Substitutions in a minibinder against a Kurthia acetyltransferase domain protein

This site on an acetyltransferase domain protein from Kurthia posed a problem of mixed chemistry. Its helices and strands presented nonpolar side chains interspersed with basic and acidic ones, so a binder had to fit against both greasy and charged surface. The structures and binding changes below were computed rather than measured, and reflect how a structure prediction model judged each variant's interface.

Target sequence: MRIRVLTKEDTQIYRELRLQALEHSPTAFAASYEEEVTYEPHYFENFLNNQNHIVFGAFEKEQLVGMVTLKTNTRLKLRHIASLKGIYVHQDYQGEGISKPIIAAAIMRAKELRCEQIHLKVNVKNQIAKGVYTSFGFEIIGMEKDILKMPNHQYIDEYHMALYFDEWDEA

Starting binder, 76 residues: DIDRDIEIEAEKAKTPADSAAIVLSFLSDELGKDGKSLRAVIDRGQRILDYLKKKNGDGVPTFSFDDLRKLAAALR

Here is the predicted structure of the unmutated complex.
Amino acid sequence: MRIRVLTKEDTQIYRELRLQALEHSPTAFAASYEEEVTYEPHYFENFLNNQNHIVFGAFEKEQLVGMVTLKTNTRLKLRHIASLKGIYVHQDYQGEGISKPIIAAAIMRAKELRCEQIHLKVNVKNQIAKGVYTSFGFEIIGMEKDILKMPNHQYIDEYHMALYFDEWDEA
Amino acid sequence: DIDRDIEIEAEKAKTPADSAAIVLSFLSDELGKDGKSLRAVIDRGQRILDYLKKKNGDGVPTFSFDDLRKLAAALR
Repeated sequence: MRIRVLTKEDTQIYRELRLQALEHSPTAFAASYEEEVTYEPHYFENFLNNQNHIVFGAFEKEQLVGMVTLKTNTRLKLRHIASLKGIYVHQDYQGEGISKPIIAAAIMRAKELRCEQIHLKVNVKNQIAKGVYTSFGFEIIGMEKDILKMPNHQYIDEYHMALYFDEWDEA
Repeated sequence: DIDRDIEIEAEKAKTPADSAAIVLSFLSDELGKDGKSLRAVIDRGQRILDYLKKKNGDGVPTFSFDDLRKLAAALR
């Protein structure tokens, strides 16, 4: 397995894995497959070309099989904070430990950029993902009740988790 | 001295963010091997960091030994 940063040249494979994520894990994302399947390729190209998005991809035999977005801030009061978004592993490669290395790469990059905190949100029912984030030192700092309303009228609660590098350095 | 494979991957780096990806690619591979100790993984991580510092000049990553130890432990 090889990890690298995606660029605009990866637009097609990024779009393909992104749409798989929205279709097969709809309770993990605010965006929906029905919305993004109609987007022009330029939408995905612009996402990858945005200077505040760093997308790490995991590859098996030149196939993109995992991804995470490190989202940074340009506002002066917020430049010390980054977020993890869009975490997904290809359906045929799940359970193979692929998510941990790409999450680790995003954490490492955030520290290199001198971020002081990393934030993420995770479905409260996703105990496996919560366990992974806890293993990296993320803490639950809140819960957002009914933050997603699904088409079947079920609601999703999300934990808000954060990694504080001053505490991480002390451990 | 740095491994040939690491040198080849480092030559493909397009942005400073690729340094984190390079380090984690090799740490993940090493931790997947039977009989590898955390010390052996960290020693290899140090050689990768030294190589990247030489290659990148300005903006060289400021990762500590402890940073690599924590990441390697979490990957376990």

Every substitution was in the binder. Each variant was built on, and compared with, the current lead, which at first was the starting design.

The first variant was A21->W, in helix 2, where the alanine sat against target I3, R4 and F56. Predicted binding was far weaker, and the model could not place the binder with confidence. The space against the target's strands probably had no room for an indole ring.

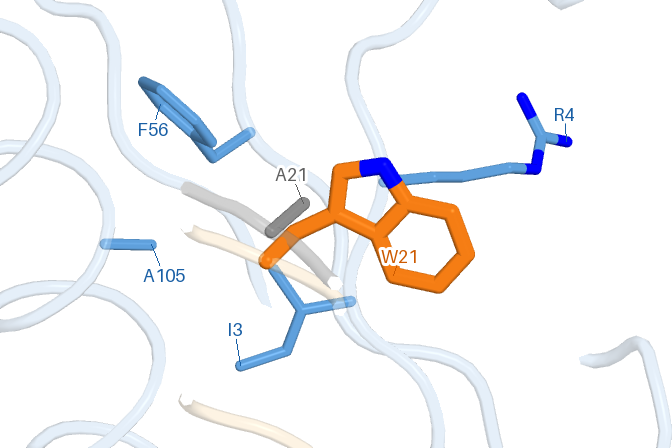
A21->W near target I3, R4, F56 and A105, with the old side chain gray, the new one orange and target residues blue. These views use one predicted model apiece and draw its polar contacts as dashes; the discussion ignores those that don't recur across predictions.

E9->K and K14->L came together. E9, in helix 1, formed a salt bridge with target R2, while the loop residue K14 had no consistent partner. The pair made predicted binding much weaker and left no reliable pose. A lysine facing an arginine would turn attraction into repulsion, which is a plausible cause, but neither substitution was tested alone.

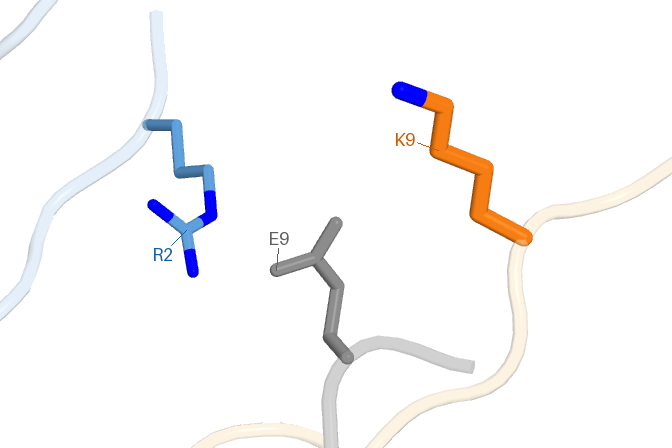
E9->K beside target R2, with the variant laid onto the earlier pose.

P16->K replaced a helix 2 proline that only grazed target R109 and E112. Modelled binding was weaker. The lysine did form a salt bridge with E112, but binder A20 and L24 both lost contact with target M108. The new charge pair apparently did not make up for the lost nonpolar packing.

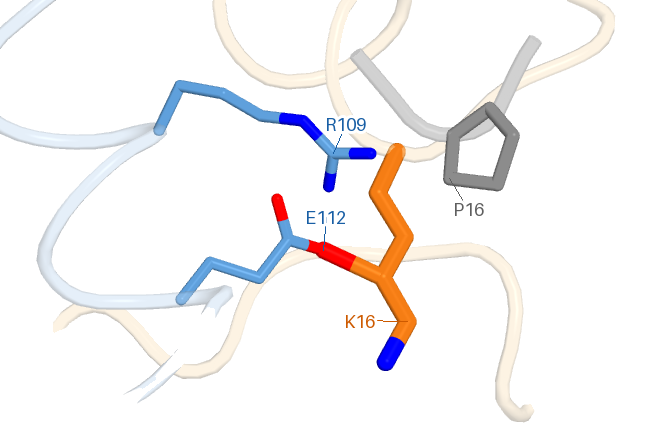
P16->K with target R109 and E112.

P61->D changed a loop proline that rested against target E112. Predicted binding came out stronger, and this variant became the current lead. The aspartate had no steady partner, but binder L49 now reached target M108 and binder T62 met target R114. The benefit may have been indirect, with the loop settling differently once the rigid proline was gone.

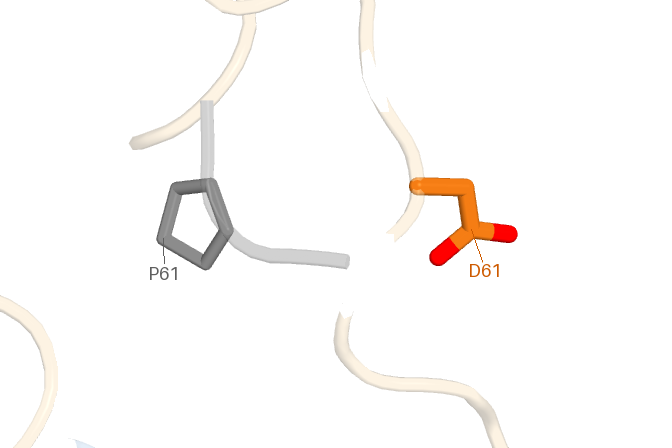
P61->D, with the old binder laid onto the new pose and no target residue close enough to draw.

Next was L24->M, in helix 2, where the leucine lay across target A104, A105 and M108. This strengthened predicted binding and was carried forward. Methionine touched the same residues, so the contacts offered little explanation, although binder E9 also fitted more closely against target R2. An unbranched, flexible side chain may simply have followed this surface better.

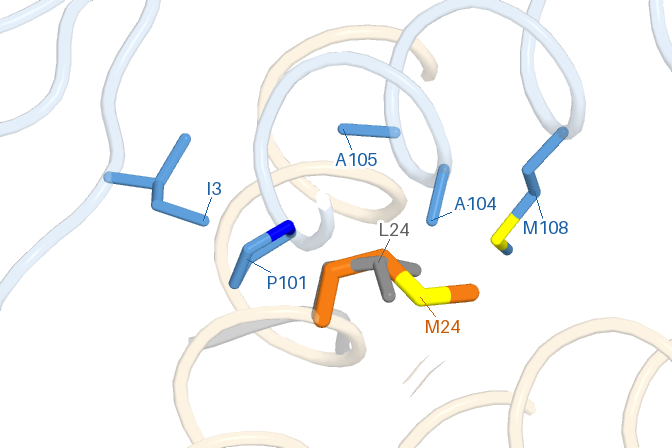
L24->M among target I3, P101, A104, A105 and M108.

L75->D put an acid in helix 4, in place of a leucine that covered target K100, P101 and A104. Predicted binding was far weaker, with no dependable placement of the binder. A nearby lysine can seem to invite an acid, but much of its side chain is hydrocarbon. The leucine had probably been using that part, along with the nonpolar proline and alanine.

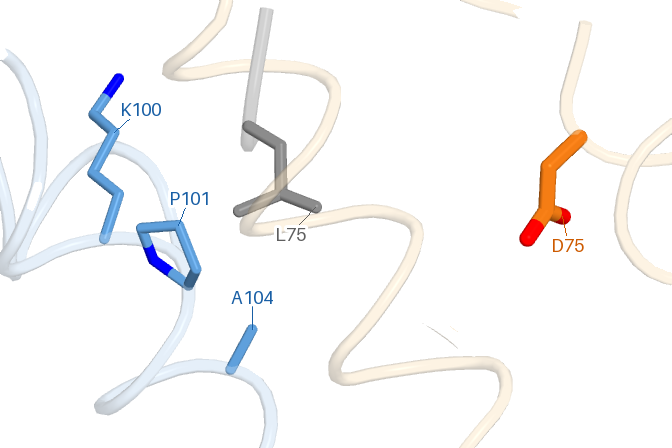
L75->D near target K100, P101 and A104, with the variant laid onto the earlier pose.

Another variant combined F63->Y with D67->E. The loop residue F63 leaned on target M108 and K111, while D67, in helix 4, touched target W168 and formed a salt bridge with K111, close to the like charge of D169. The computed binding was much weaker, and the pose became uncertain. Both substitutions were conservative but added bulk, so crowding was possible, though neither could be singled out.

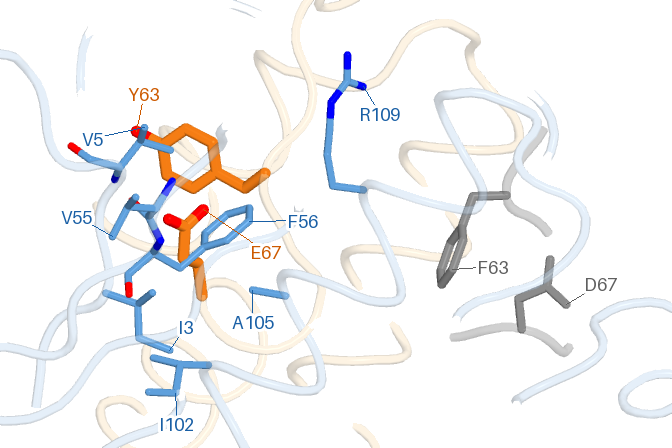
F63->Y and D67->E, with the variant laid onto the earlier pose and target residues including F56, A105 and R109 drawn.

S25->N was paired with A74->H. The helix 2 serine hydrogen-bonded to the backbone of target I3, and the helix 4 alanine touched target F136 while its backbone hydrogen-bonded to K100. Together they left predicted binding far weaker, without a trustworthy complex to inspect. Each enlarged a small residue lying close to the target, and either might have prevented that close approach.

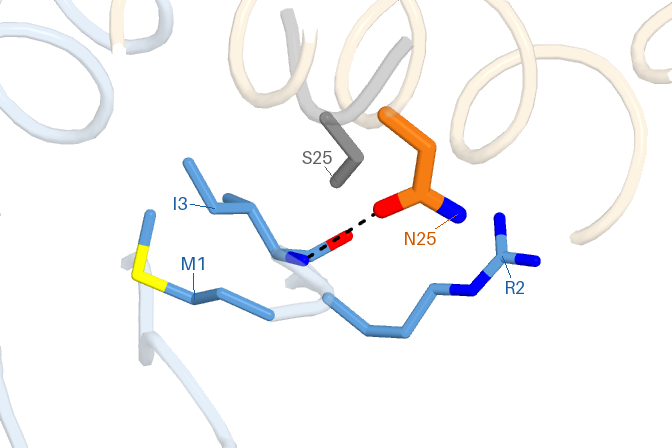
S25->N beside target M1, R2 and I3.

F63->Y was then combined with L71->W. F63 lay against target M108 and K111, and L71, in helix 4, nestled among target A104, I107, M108, F136 and W168. Predicted binding was again much weaker. The tyrosine kept its neighbors and added a hydrogen bond to target E112, but the tryptophan retained only M108 and W168. That suggested a ring too large to sit where leucine had, although the tyrosine could have contributed too.

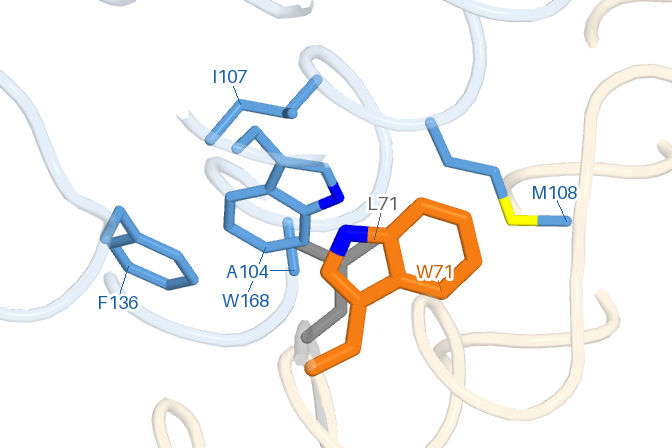
L71->W with target A104, I107, M108, F136 and W168.

L71->A, on its own, shortened that same leucine in the hollow between target A104, I107, M108, F136 and W168. The result was far weaker modelled binding. Alanine made no lasting contact, and the binder shifted, with its T62 losing hold of target K111 and R114. Leucine thus appeared to be an anchor, filling a space that alanine could not reach into and tryptophan seemed to fit poorly.

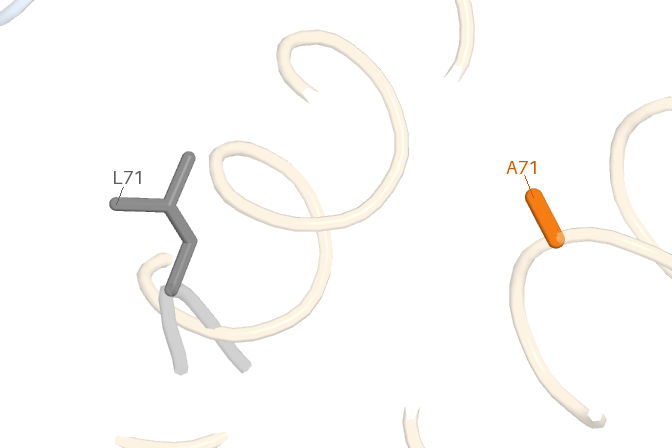
L71->A, with the old binder laid onto the new pose and no target residue close enough to draw.

D67->N removed the charge from the aspartate that paired with target K111 and sat near W168 and D169. Predicted binding was essentially unchanged, so the current lead stayed. Asparagine gave up the salt bridge, kept touching W168 and hydrogen-bonded to D169. Losing one attraction was probably offset by turning a repulsion into a hydrogen bond.

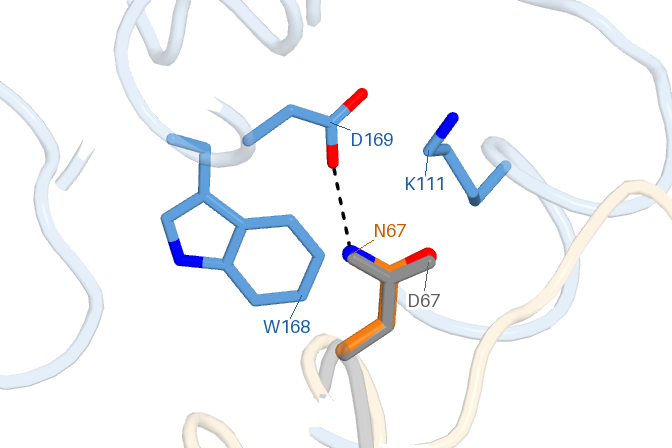
D67->N with target K111, W168 and D169.

D29->N and K53->V altered residues at the margins, with D29 in helix 2 just brushing target M1 and K53 in helix 3 just brushing target E112. There was no clear change in predicted binding, and the pair was not kept. The asparagine hydrogen-bonded to the M1 backbone, while the valine had no steady partner. Presumably neither old residue had contributed much, unless opposing effects cancelled.

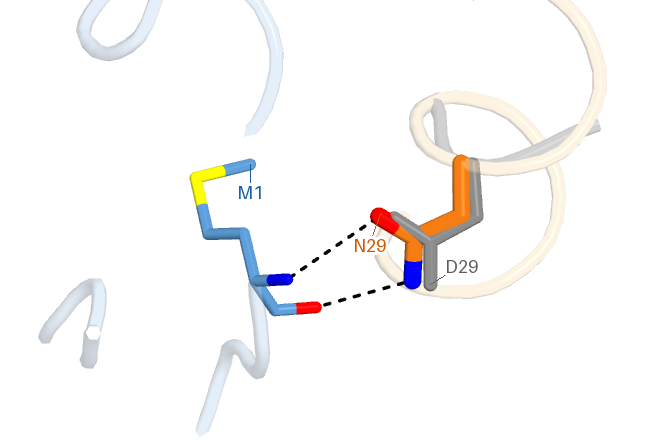
D29->N beside target M1.

L75->V tried a smaller nonpolar residue in place of the leucine on target K100, P101 and A104. Binding was predicted to be weaker. Valine kept K100 and P101 but exchanged A104 for F136, while binder M24 lost target M108 and binder E9 lost its salt bridge to target R2. Taken with the aspartate result, this suggested that the position needed both the greasiness and the reach of leucine.

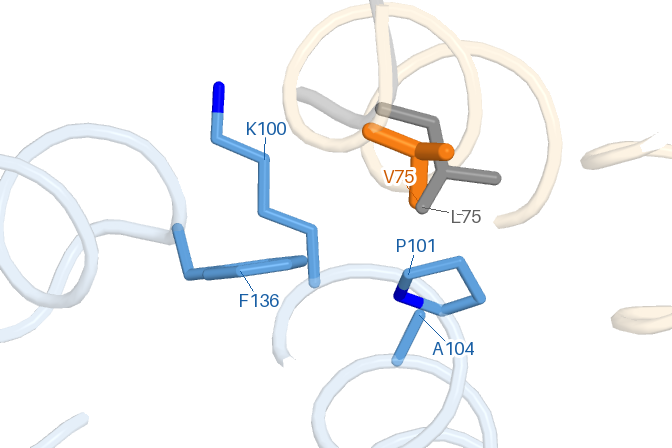
L75->V with target K100, P101, A104 and F136.

A20->L enlarged a helix 2 alanine that touched target M108. Predicted binding became much weaker. The leucine contacted both M108 and R109, but binder M24 and L49 lost their contacts with M108. The extra bulk likely acted as a wedge, keeping its neighbors off the methionine.

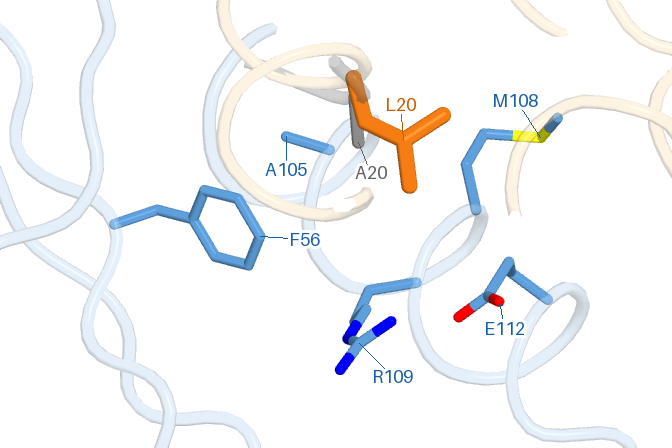
A20->L with target F56, A105, M108, R109 and E112.

I48->V and K53->Y were both in helix 3, where I48 had no regular target contact and K53 only skimmed target E112. With these, predicted binding was stronger, and the variant became the current lead. The tyrosine lay against E112 and hydrogen-bonded to it, while the valine stayed off the target. Elsewhere, binder D58 and D61 formed salt bridges with target R109 and R114 respectively, and binder D18 hydrogen-bonded to the backbone of target V5. Tyrosine was the more obvious contributor, but an internal effect of the valine could not be excluded.

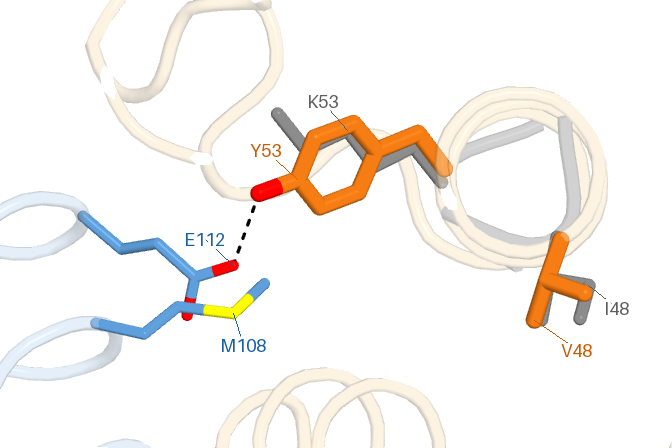
K53->Y and I48->V, with target M108 and E112.

S28->W was tried with L49->V. The helix 2 serine sat against target P101, and the helix 3 leucine against target M108. Modelled binding was far weaker. The tryptophan spread over target K100, P101 and A104, the valine only just reached M108 and E112, and the binder moved, breaking the hydrogen bond from its D18 to target V5. Either added bulk at 28 or lost reach at 49 could have caused the shift.

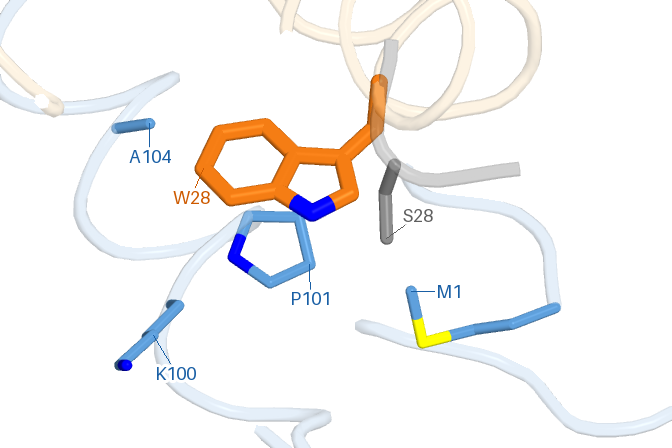
S28->W with target M1, K100, P101 and A104.

S28->W was also tested alone, again replacing the serine beside target P101. It too gave much weaker predicted binding, this time with no credible pose. The tryptophan was therefore enough to do the damage, probably because helix 2 passed too close to the target for so large a ring.

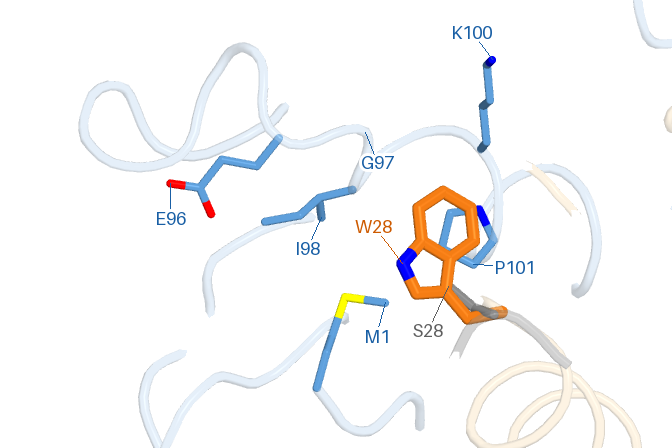
S28->W near target M1, G97, K100 and P101.

L49->V with Y53->I changed the helix 3 leucine on target M108 and the tyrosine hydrogen-bonded to target E112. Predicted binding was far weaker. Neither new residue kept a steady contact, and binder D18 and A17 lost target V5 and F56 respectively. Both replacements were shorter, and isoleucine lacked the hydroxyl, so helix 3 probably lost its grip, though each substitution's share was unknown.

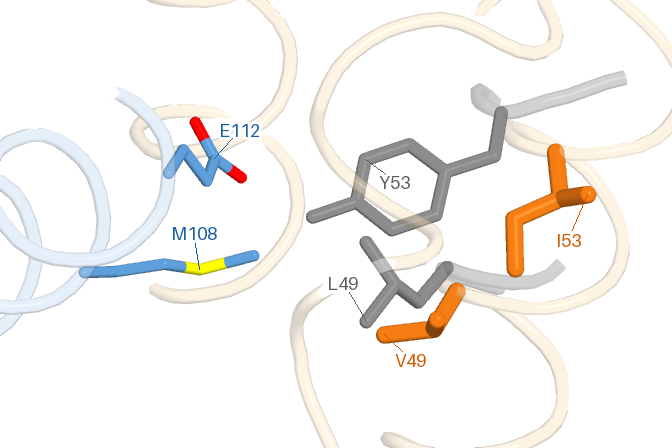
L49->V and Y53->I, with target M108 and E112.

The best design overall carried L24->M, I48->V, K53->Y and P61->D. Its predicted binding was far stronger than that of the start, and its interface was modelled with confidence.

Final binder: DIDRDIEIEAEKAKTPADSAAIVMSFLSDELGKDGKSLRAVIDRGQRVLDYLYKKNGDGVDTFSFDDLRKLAAALR

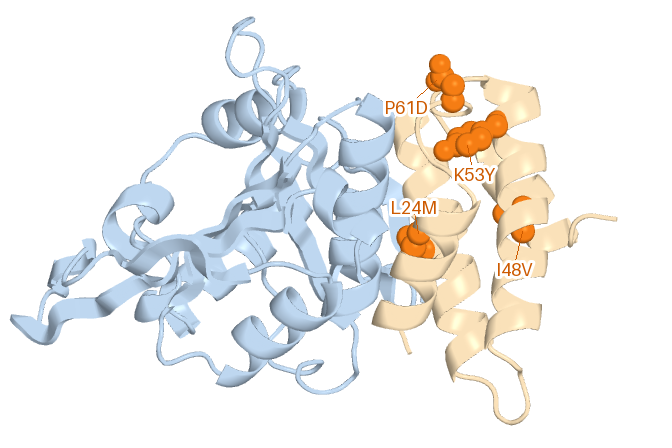
The whole final complex, with the target pale blue, the binder pale orange and the side chains that differ from the start as orange spheres.

The predictions favored a binder that covered the target's nonpolar stretch from P101 to M108 with well-fitted side chains. That meant leucine at binder position 71, reaching toward target I107, F136 and W168, leucine at 75 over target K100 and P101, and methionine at 24. Binder L49 and F63 also surrounded target M108, but were only changed in pairs. Where helix 2 ran close to the target, the predictions favored the small binder residues A20, A21 and S28, and perhaps S25, as well as A74 in helix 4.

Around the rim, the favored design offered acids at binder positions 9, 58 and 61 to target R2, R109 and R114, and a tyrosine at 53 to target E112, while position 67 took aspartate or asparagine about equally well. The changes to avoid, by these predictions, were bulk at the close approaches, shortening binder L71 or L75, a charge at 75, and new contacts gained at the cost of packing around target M108.